# Designing a minibinder for a Prevotellaceae sorting domain protein

The target is a secretion system C-terminal sorting domain-containing protein from Prevotellaceae, and the sequence here may be a single domain of it. The site consists mainly of two beta strands, one near each end of the chain, and the side chains between them.

Target sequence: MRMPSATQVAADYEDRVVTVGISRYTGNVQVYVYDANGIVVGYTVSSISGSGTVTLDTSNLPQGDYTLCIILDNATYSGEFLI

Starting minibinder, 73 residues: DDIEYYYEVEKFTENGKTYYLVSLYAYDDDDDEEMILSLIIRDKHFNFKVEVDGVIVDVDDPDGYNPIYKYKN

Co-folded model of the target and the binder:
Amino acid sequence: MRMPSATQVAADYEDRVVTVGISRYTGNVQVYVYDANGIVVGYTVSSISGSGTVTLDTSNLPQGDYTLCIILDNATYSGEFLI
Amino acid sequence: DDIEYYYEVEKFTENGKTYYLVSLYAYDDDDDEEMILSLIIRDKHFNFKVEVDGVIVDVDDPDGYNPIYKYKN
């Protein structure tokens, strides 16, 4: 669990695109977007070596409440956002 | 040994946009404290919670320290 350098995750939503930036991490990253009913409406997976960026386009999603979930090997981040 | 977690939340503005930096730390009596995770989120559209090994960090709680008992039983 303890690491000399911490993994950094950055999440942003702008112009109908969710952007997830990851640093100091090597492994798989899964990104989910759920609607208000808990239904997966967006999903992507990437393999990160050192650093990388993952994006999800939300242009086709209706206005409403959504949940962003970012799954790393050792951590899960989740946050709510509005479209 | 017991592992204790705490987090710090710092608000900052860059290019007219407001962000939160969340830093999660772990420590015990045998080892030095280390930062194990860092999260940057855009305040405008997100209300984030972070879960690591059963530790939940809520960005709506801007206090700099919240110890969590991992082994209550």

The binder's strand 3 makes backbone hydrogen bonds to target T7, V9 and A11, and its strand 4 does the same with target T76, S78 and E80. All structures and changes in binding described here are computed, and none has been checked by experiment. Each variant is made from the best design so far and compared with it, and every swap is in the binder.

## Strand 4 and the loop before it

What does H45G/V52I do, removing a loop side chain and enlarging one on strand 4?

Result: The pair is predicted to be tolerated, with no gain, and is not kept. Binder H45 only grazes target Y13, E80 and F81, and glycine still brushes the last two. At position 52, isoleucine gives up a faint contact with target A75.

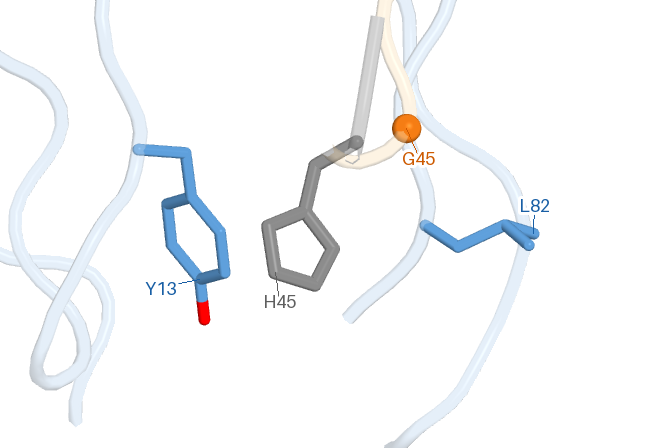
H45G near target Y13 and L82, with the old side chain in gray, the new one in orange and target residues in blue. Only one of the repeated predictions is pictured each time, with dashes for its possible hydrogen bonds; the text goes by what most predictions agree on, which may be fewer bonds.

How does N47S, a shorter polar residue on strand 4, fare?

Result: Predicted affinity is about the same, so N47 stays. Both residues hydrogen-bond to target E80 backbone to backbone, a link that needs no particular side chain.

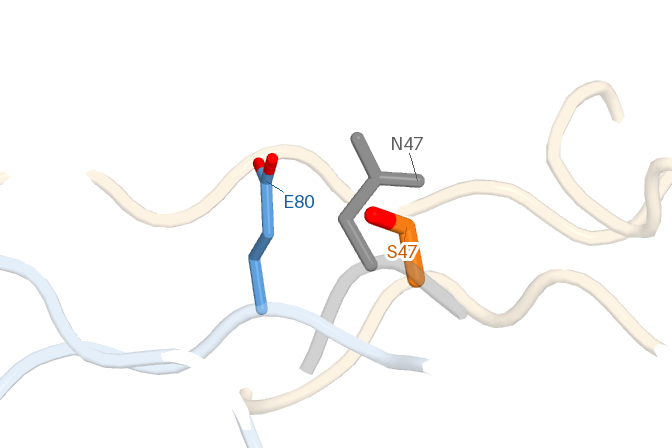
N47S beside target E80.

What about H45Q, trading the loop's histidine ring for a flexible amide?

Result: H45Q is predicted to boost binding and becomes the best design so far. The histidine's light contacts with target Y13, E80 and F81 disappear, and glutamine finds no lasting partner in this model. The contacts do not explain the gain.

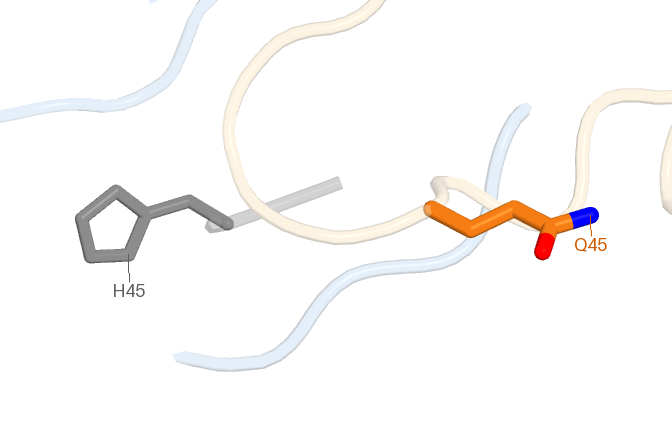
H45Q, with the old binder laid onto the new pose.

## Across the binder's sheet

What happens with L39A/I40A, which trims two neighbors on strand 3?

Result: Predicted affinity decreases sharply, and the pair is dropped. Binder L39 rests against target V9, while I40 covers target Q8 and A10 and pairs with the backbone of V9 and A11. The variant cannot be placed reliably on the target. Alanine can still make backbone bonds, so lost hydrophobic packing is a likely cause, though the two swaps cannot be separated.

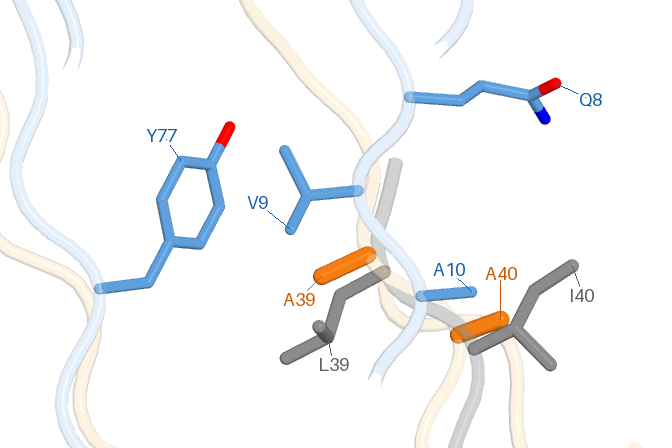
L39A/I40A with target Q8, V9, A10 and Y77.

Does removing a charge from strand 4 with E51Q matter?

Result: The variant scores level with the best design so far and is set aside. The backbone bond to target T76 persists, suggesting that this pairing does not depend on a negative charge.

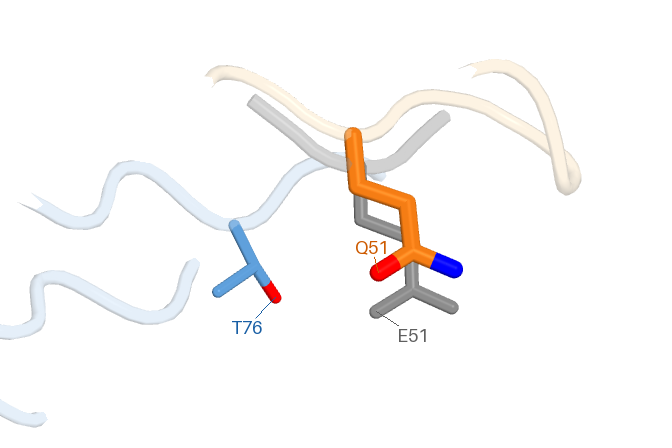
E51Q beside target T76.

What follows from Y25H, a smaller ring on strand 2?

Result: The swap is computed to be neutral, and Y25 remains. The tyrosine only skims target R2 and histidine has no regular contact, as fits a position at the margin of the site.

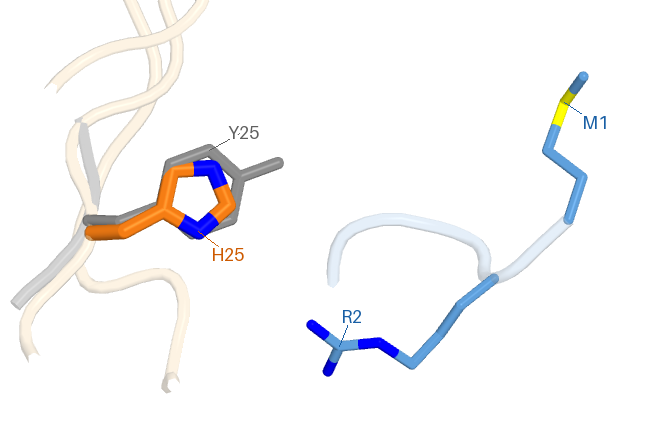
Y25H near target M1 and R2.

How does strand 3 respond to an aromatic residue, I40F?

Result: I40F is predicted to diminish binding and is rejected. Isoleucine lies across target Q8 and A10 while its backbone bonds to V9 and A11, but with phenylalanine the binding mode becomes uncertain. A beta-branched residue favors strand geometry and may fit this spot better than a broad ring.

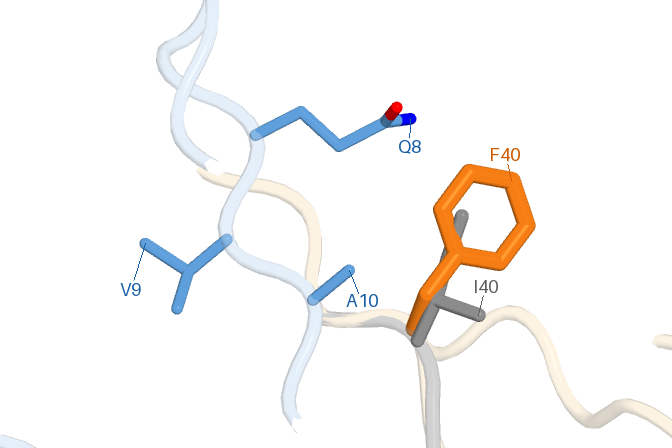
I40F with target Q8, V9 and A10.

What if S38Y/V50F puts a ring on each of strands 3 and 4?

Result: This variant scores far below the best design so far and is discarded. Binder S38 hydrogen-bonds to target Q8 and nestles against it, and V50 meets target Y77. No trustworthy arrangement emerges for the variant. Either ring, or both, might crowd the paired strands apart.

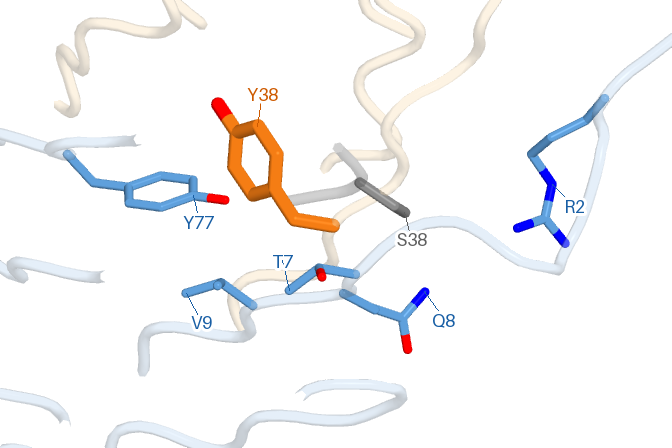
S38Y, with the variant laid onto the earlier design's pose, near target R2, T7, Q8, V9 and Y77.

And L39T/F48Y, which brings a hydroxyl to each of those strands?

Result: The combination is computed to be unfavorable and goes no further. Binder L39 contacts target V9, and F48 lies over target A11, Y77, S78 and G79. The variant's placement is too uncertain to read. Burying a hydroxyl without a partner is costly, which could account for the loss at either position.

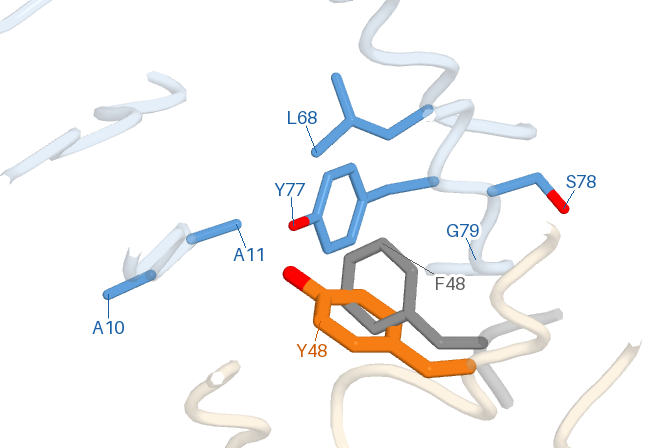
F48Y among target A10, A11, L68, Y77, S78 and G79.

## The start of strand 3 and the flanking loops

What comes of M35E/L37M, two swaps early in strand 3?

Result: Predicted affinity increases, and both swaps join H45Q in the best design so far. Binder M35 leans on target R2 and A6, whereas glutamate keeps the A6 contact and hydrogen-bonds to the backbone of S5 and A6. Binder L37 sits against target Y77, but methionine only brushes A6. Elsewhere, binder D53 gains a backbone bond to target N74, and binder R42 loses its packing against target D12. A carboxylate suits the exposed backbone NH groups of a loop, although neither swap is tested alone.

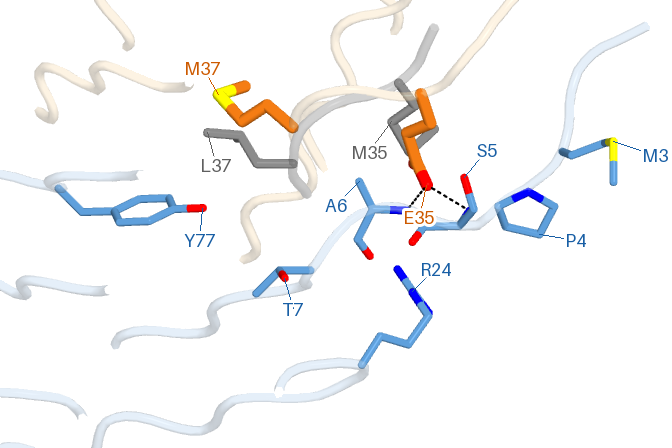
M35E/L37M with target residues including S5, A6 and Y77.

What is the effect of D53H, in the loop after strand 4?

Result: The swap is predicted to be damaging, so D53 stays. Histidine loses the backbone bond to target N74, and packing also lapses between binder S38 and target Q8 and between binder F46 and target G79. Aspartate may favor a loop shape that extends the strand pairing.

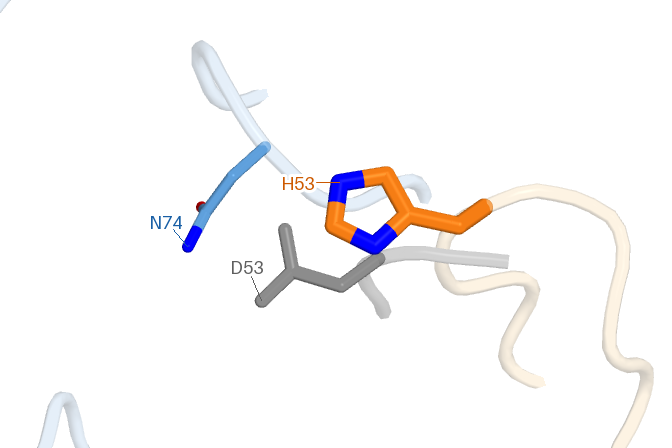
D53H beside target N74.

How does E33W, a large aromatic in the loop before strand 3, compare?

Result: It scores about even and is not adopted. Binder E33 forms a salt bridge with target R2, while tryptophan holds no steady contact. The bridge seems to contribute little, as is common for charge pairs exposed to water.

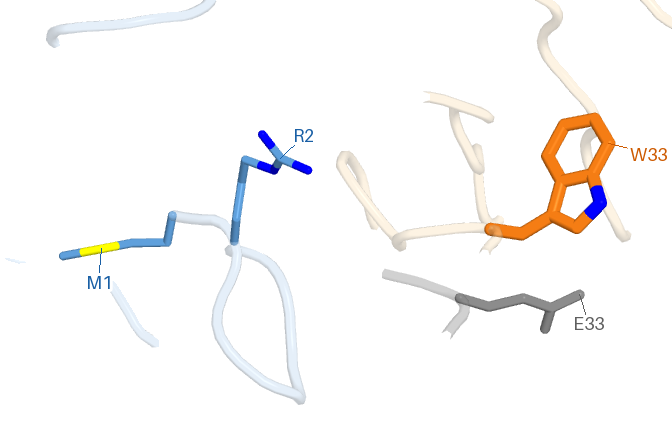
E33W near target M1 and R2.

What about F46D/N47F, where the loop enters strand 4?

Result: The pair is predicted to diminish binding and is left behind. Binder F46 fits among target A11, D12, Y13, L68, G79 and F81, whereas aspartate merely grazes E80. Position 47 loses its backbone bond to target E80, and binder Q45 loses the hold it has by now on target Y13. Putting a charge in place of a ring on this largely hydrophobic patch is a plausible cause, but N47F may share the blame.

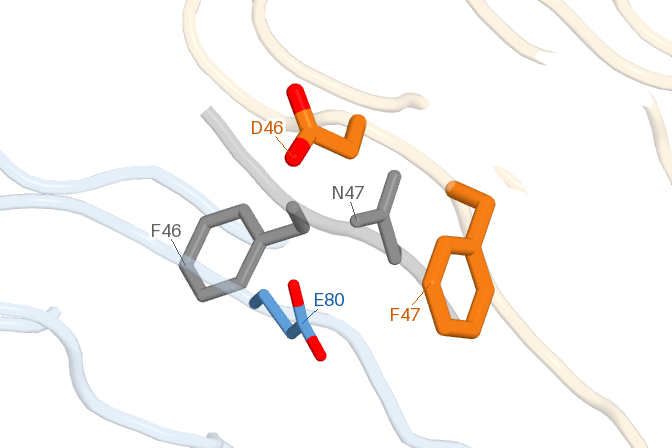
F46D/N47F near target E80, with the old binder laid onto the new pose.

## The paired strands and their neighbors

What does L21Y/S38G do, adding a ring on strand 2 and removing a side chain on strand 3?

Result: Predicted affinity decreases, and neither swap is kept. Tyrosine presses on target Q8 more closely than leucine does. Glycine still pairs with the target backbone but loses serine's hydrogen bond and packing with Q8. That loss, or glycine's flexibility, may outweigh the new contact, though the tyrosine could itself be unhelpful.

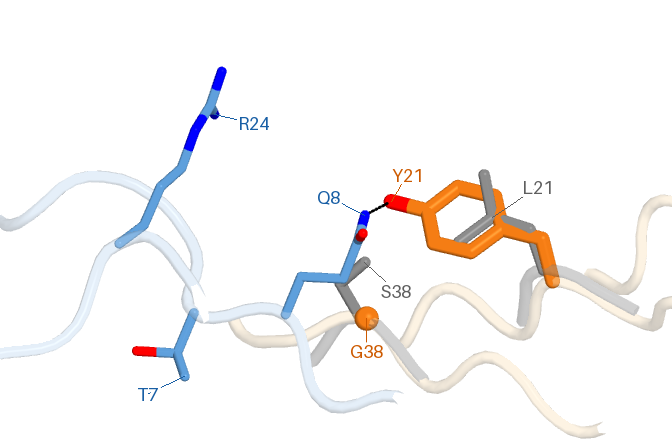
L21Y/S38G with target T7, Q8 and R24.

How does strand 4 take V50Y?

Result: V50Y scores below the best design so far, which keeps its valine. Both residues contact target Y77, but with tyrosine, binder F46 loses target G79 and binder D53 loses its backbone bond to target N74. The larger side chain may disturb the fit at both ends of the strand.

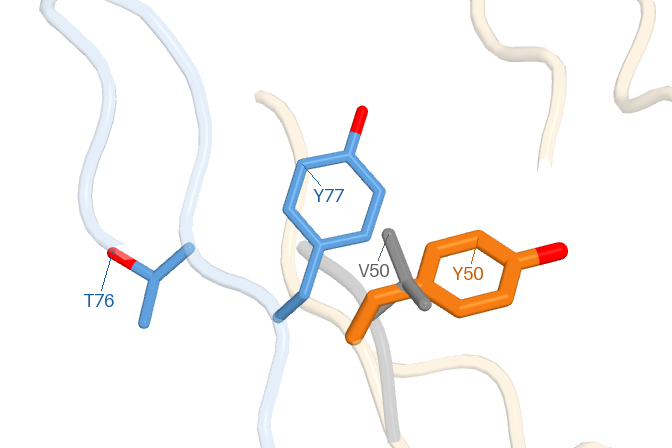
V50Y beside target T76 and Y77.

Does E33V, a small hydrophobic residue in the loop before strand 3, make a difference?

Result: It is predicted to be tolerated, without benefit, and E33 remains. Like tryptophan, valine gives up the salt bridge to target R2, further suggesting that this contact is dispensable.

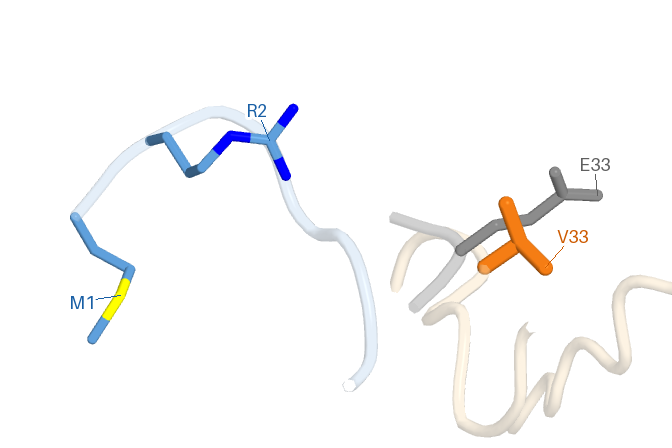
E33V near target M1 and R2.

What happens when L39M unbranches a side chain on strand 3?

Result: The swap is computed to be unfavorable and is dropped. Methionine touches target V9 and Y77 just as leucine does, and binder F48 gains target L68. However, binder S38 loses packing with target Q8, F46 parts from target G79, and D53 loses its bond to target N74. Leucine's shape seems to matter as well as its hydrophobicity.

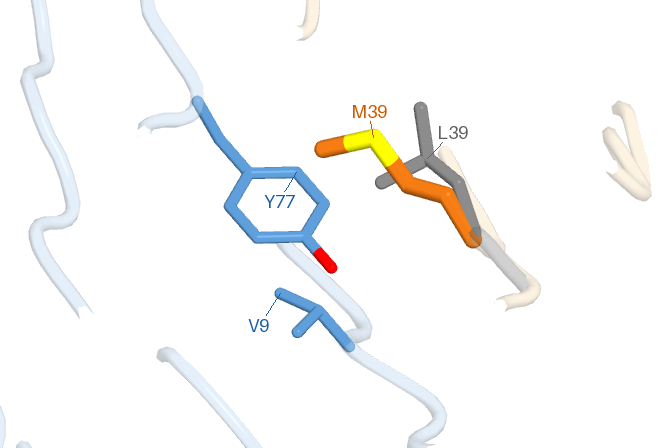
L39M with target V9 and Y77.

What about E51D, which shortens a strand 4 side chain but keeps its charge?

Result: E51D is predicted to be advantageous and is carried forward. Its backbone bond to target T76 is unchanged, while nearby binder D53 adds a hydrogen bond and packing with target N74. Binder L39 and F48 lose contact with target Y77 and I70, respectively. Since E51Q is neutral, the shorter length may be what counts, perhaps by letting the adjoining loop settle.

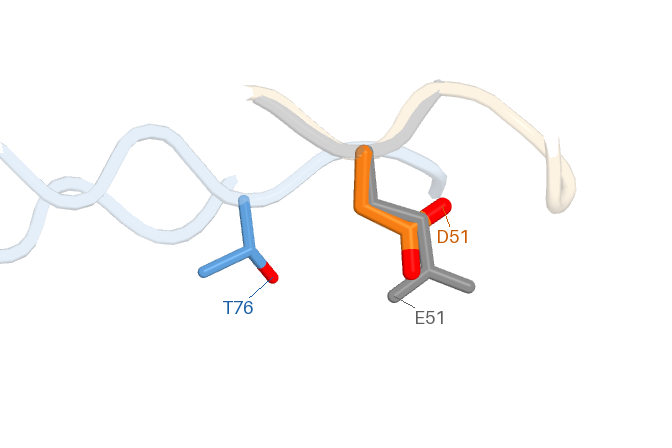
E51D beside target T76.

How does V50I, one extra carbon on strand 4, fare?

Result: The swap is predicted to be severely damaging, and V50 stays. Isoleucine still meets target Y77, and binder M37 and F48 gain contacts with target Y77 and I70, respectively. Meanwhile binder E35 loses its bond to the target A6 backbone, S38 its packing with target Q8, and F46 its contact with target G79. This suggests a tight fit being shifted, though the contacts hardly explain so large a drop.

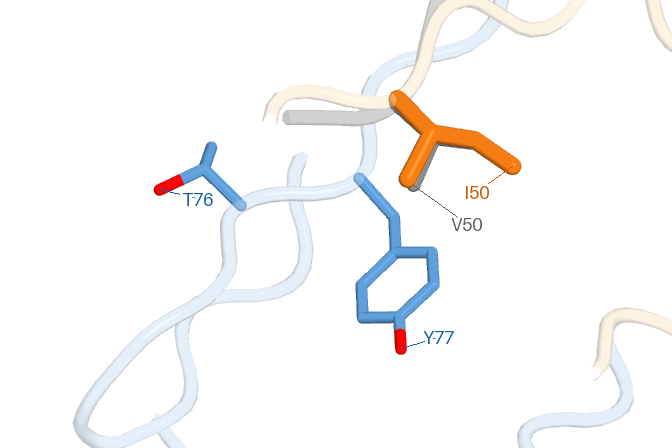
V50I beside target T76 and Y77.

## The whole interface

The overall best design is M35E/L37M/H45Q/E51D. It scores far above the starting design, and its interface is predicted with confidence.

Final sequence: DDIEYYYEVEKFTENGKTYYLVSLYAYDDDDDEEEIMSLIIRDKQFNFKVDVDGVIVDVDDPDGYNPIYKYKN

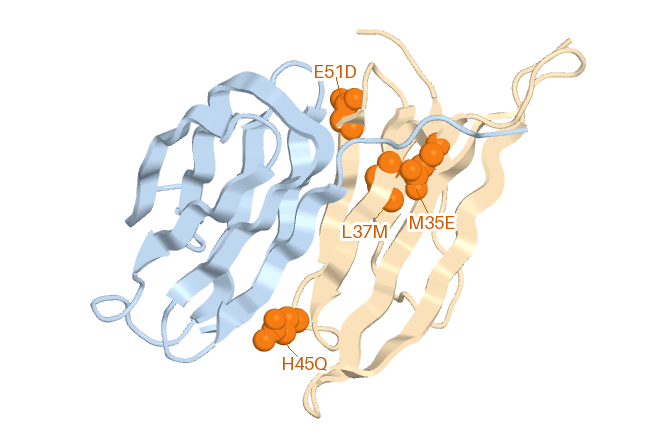
The final complex, with the target in pale blue, the binder in pale orange and side chains that differ from the start as orange spheres.

The predictions favor a binder that pairs with both target strands, using positions 38 and 40 along target V9 and A11, and positions 47, 49, 51 and 53 along target E80, S78, T76 and N74. Closely fitted hydrophobic side chains accompany that pairing: leucine at 39 against target V9, isoleucine at 40 over Q8 and A10, and valine at 50 against Y77. Phenylalanines at 46 and 48 cover the patch around target A11 and G79, and serine at 38 bonds to target Q8, although these three are tested only in double swaps.

Around the rim, the predictions favor polar residues: glutamate at 35 by the target's A6 backbone (introduced together with methionine at 37), glutamine at 45, and aspartates at 51 and 53. Binder positions 25 and 33 appear permissive, and 47 accepts serine. The changes to avoid are extra bulk at 50, a ring at 40, methionine at 39 and histidine at 53. On the evidence of double swaps, it is also best to avoid shrinking the central hydrophobic side chains or making them polar.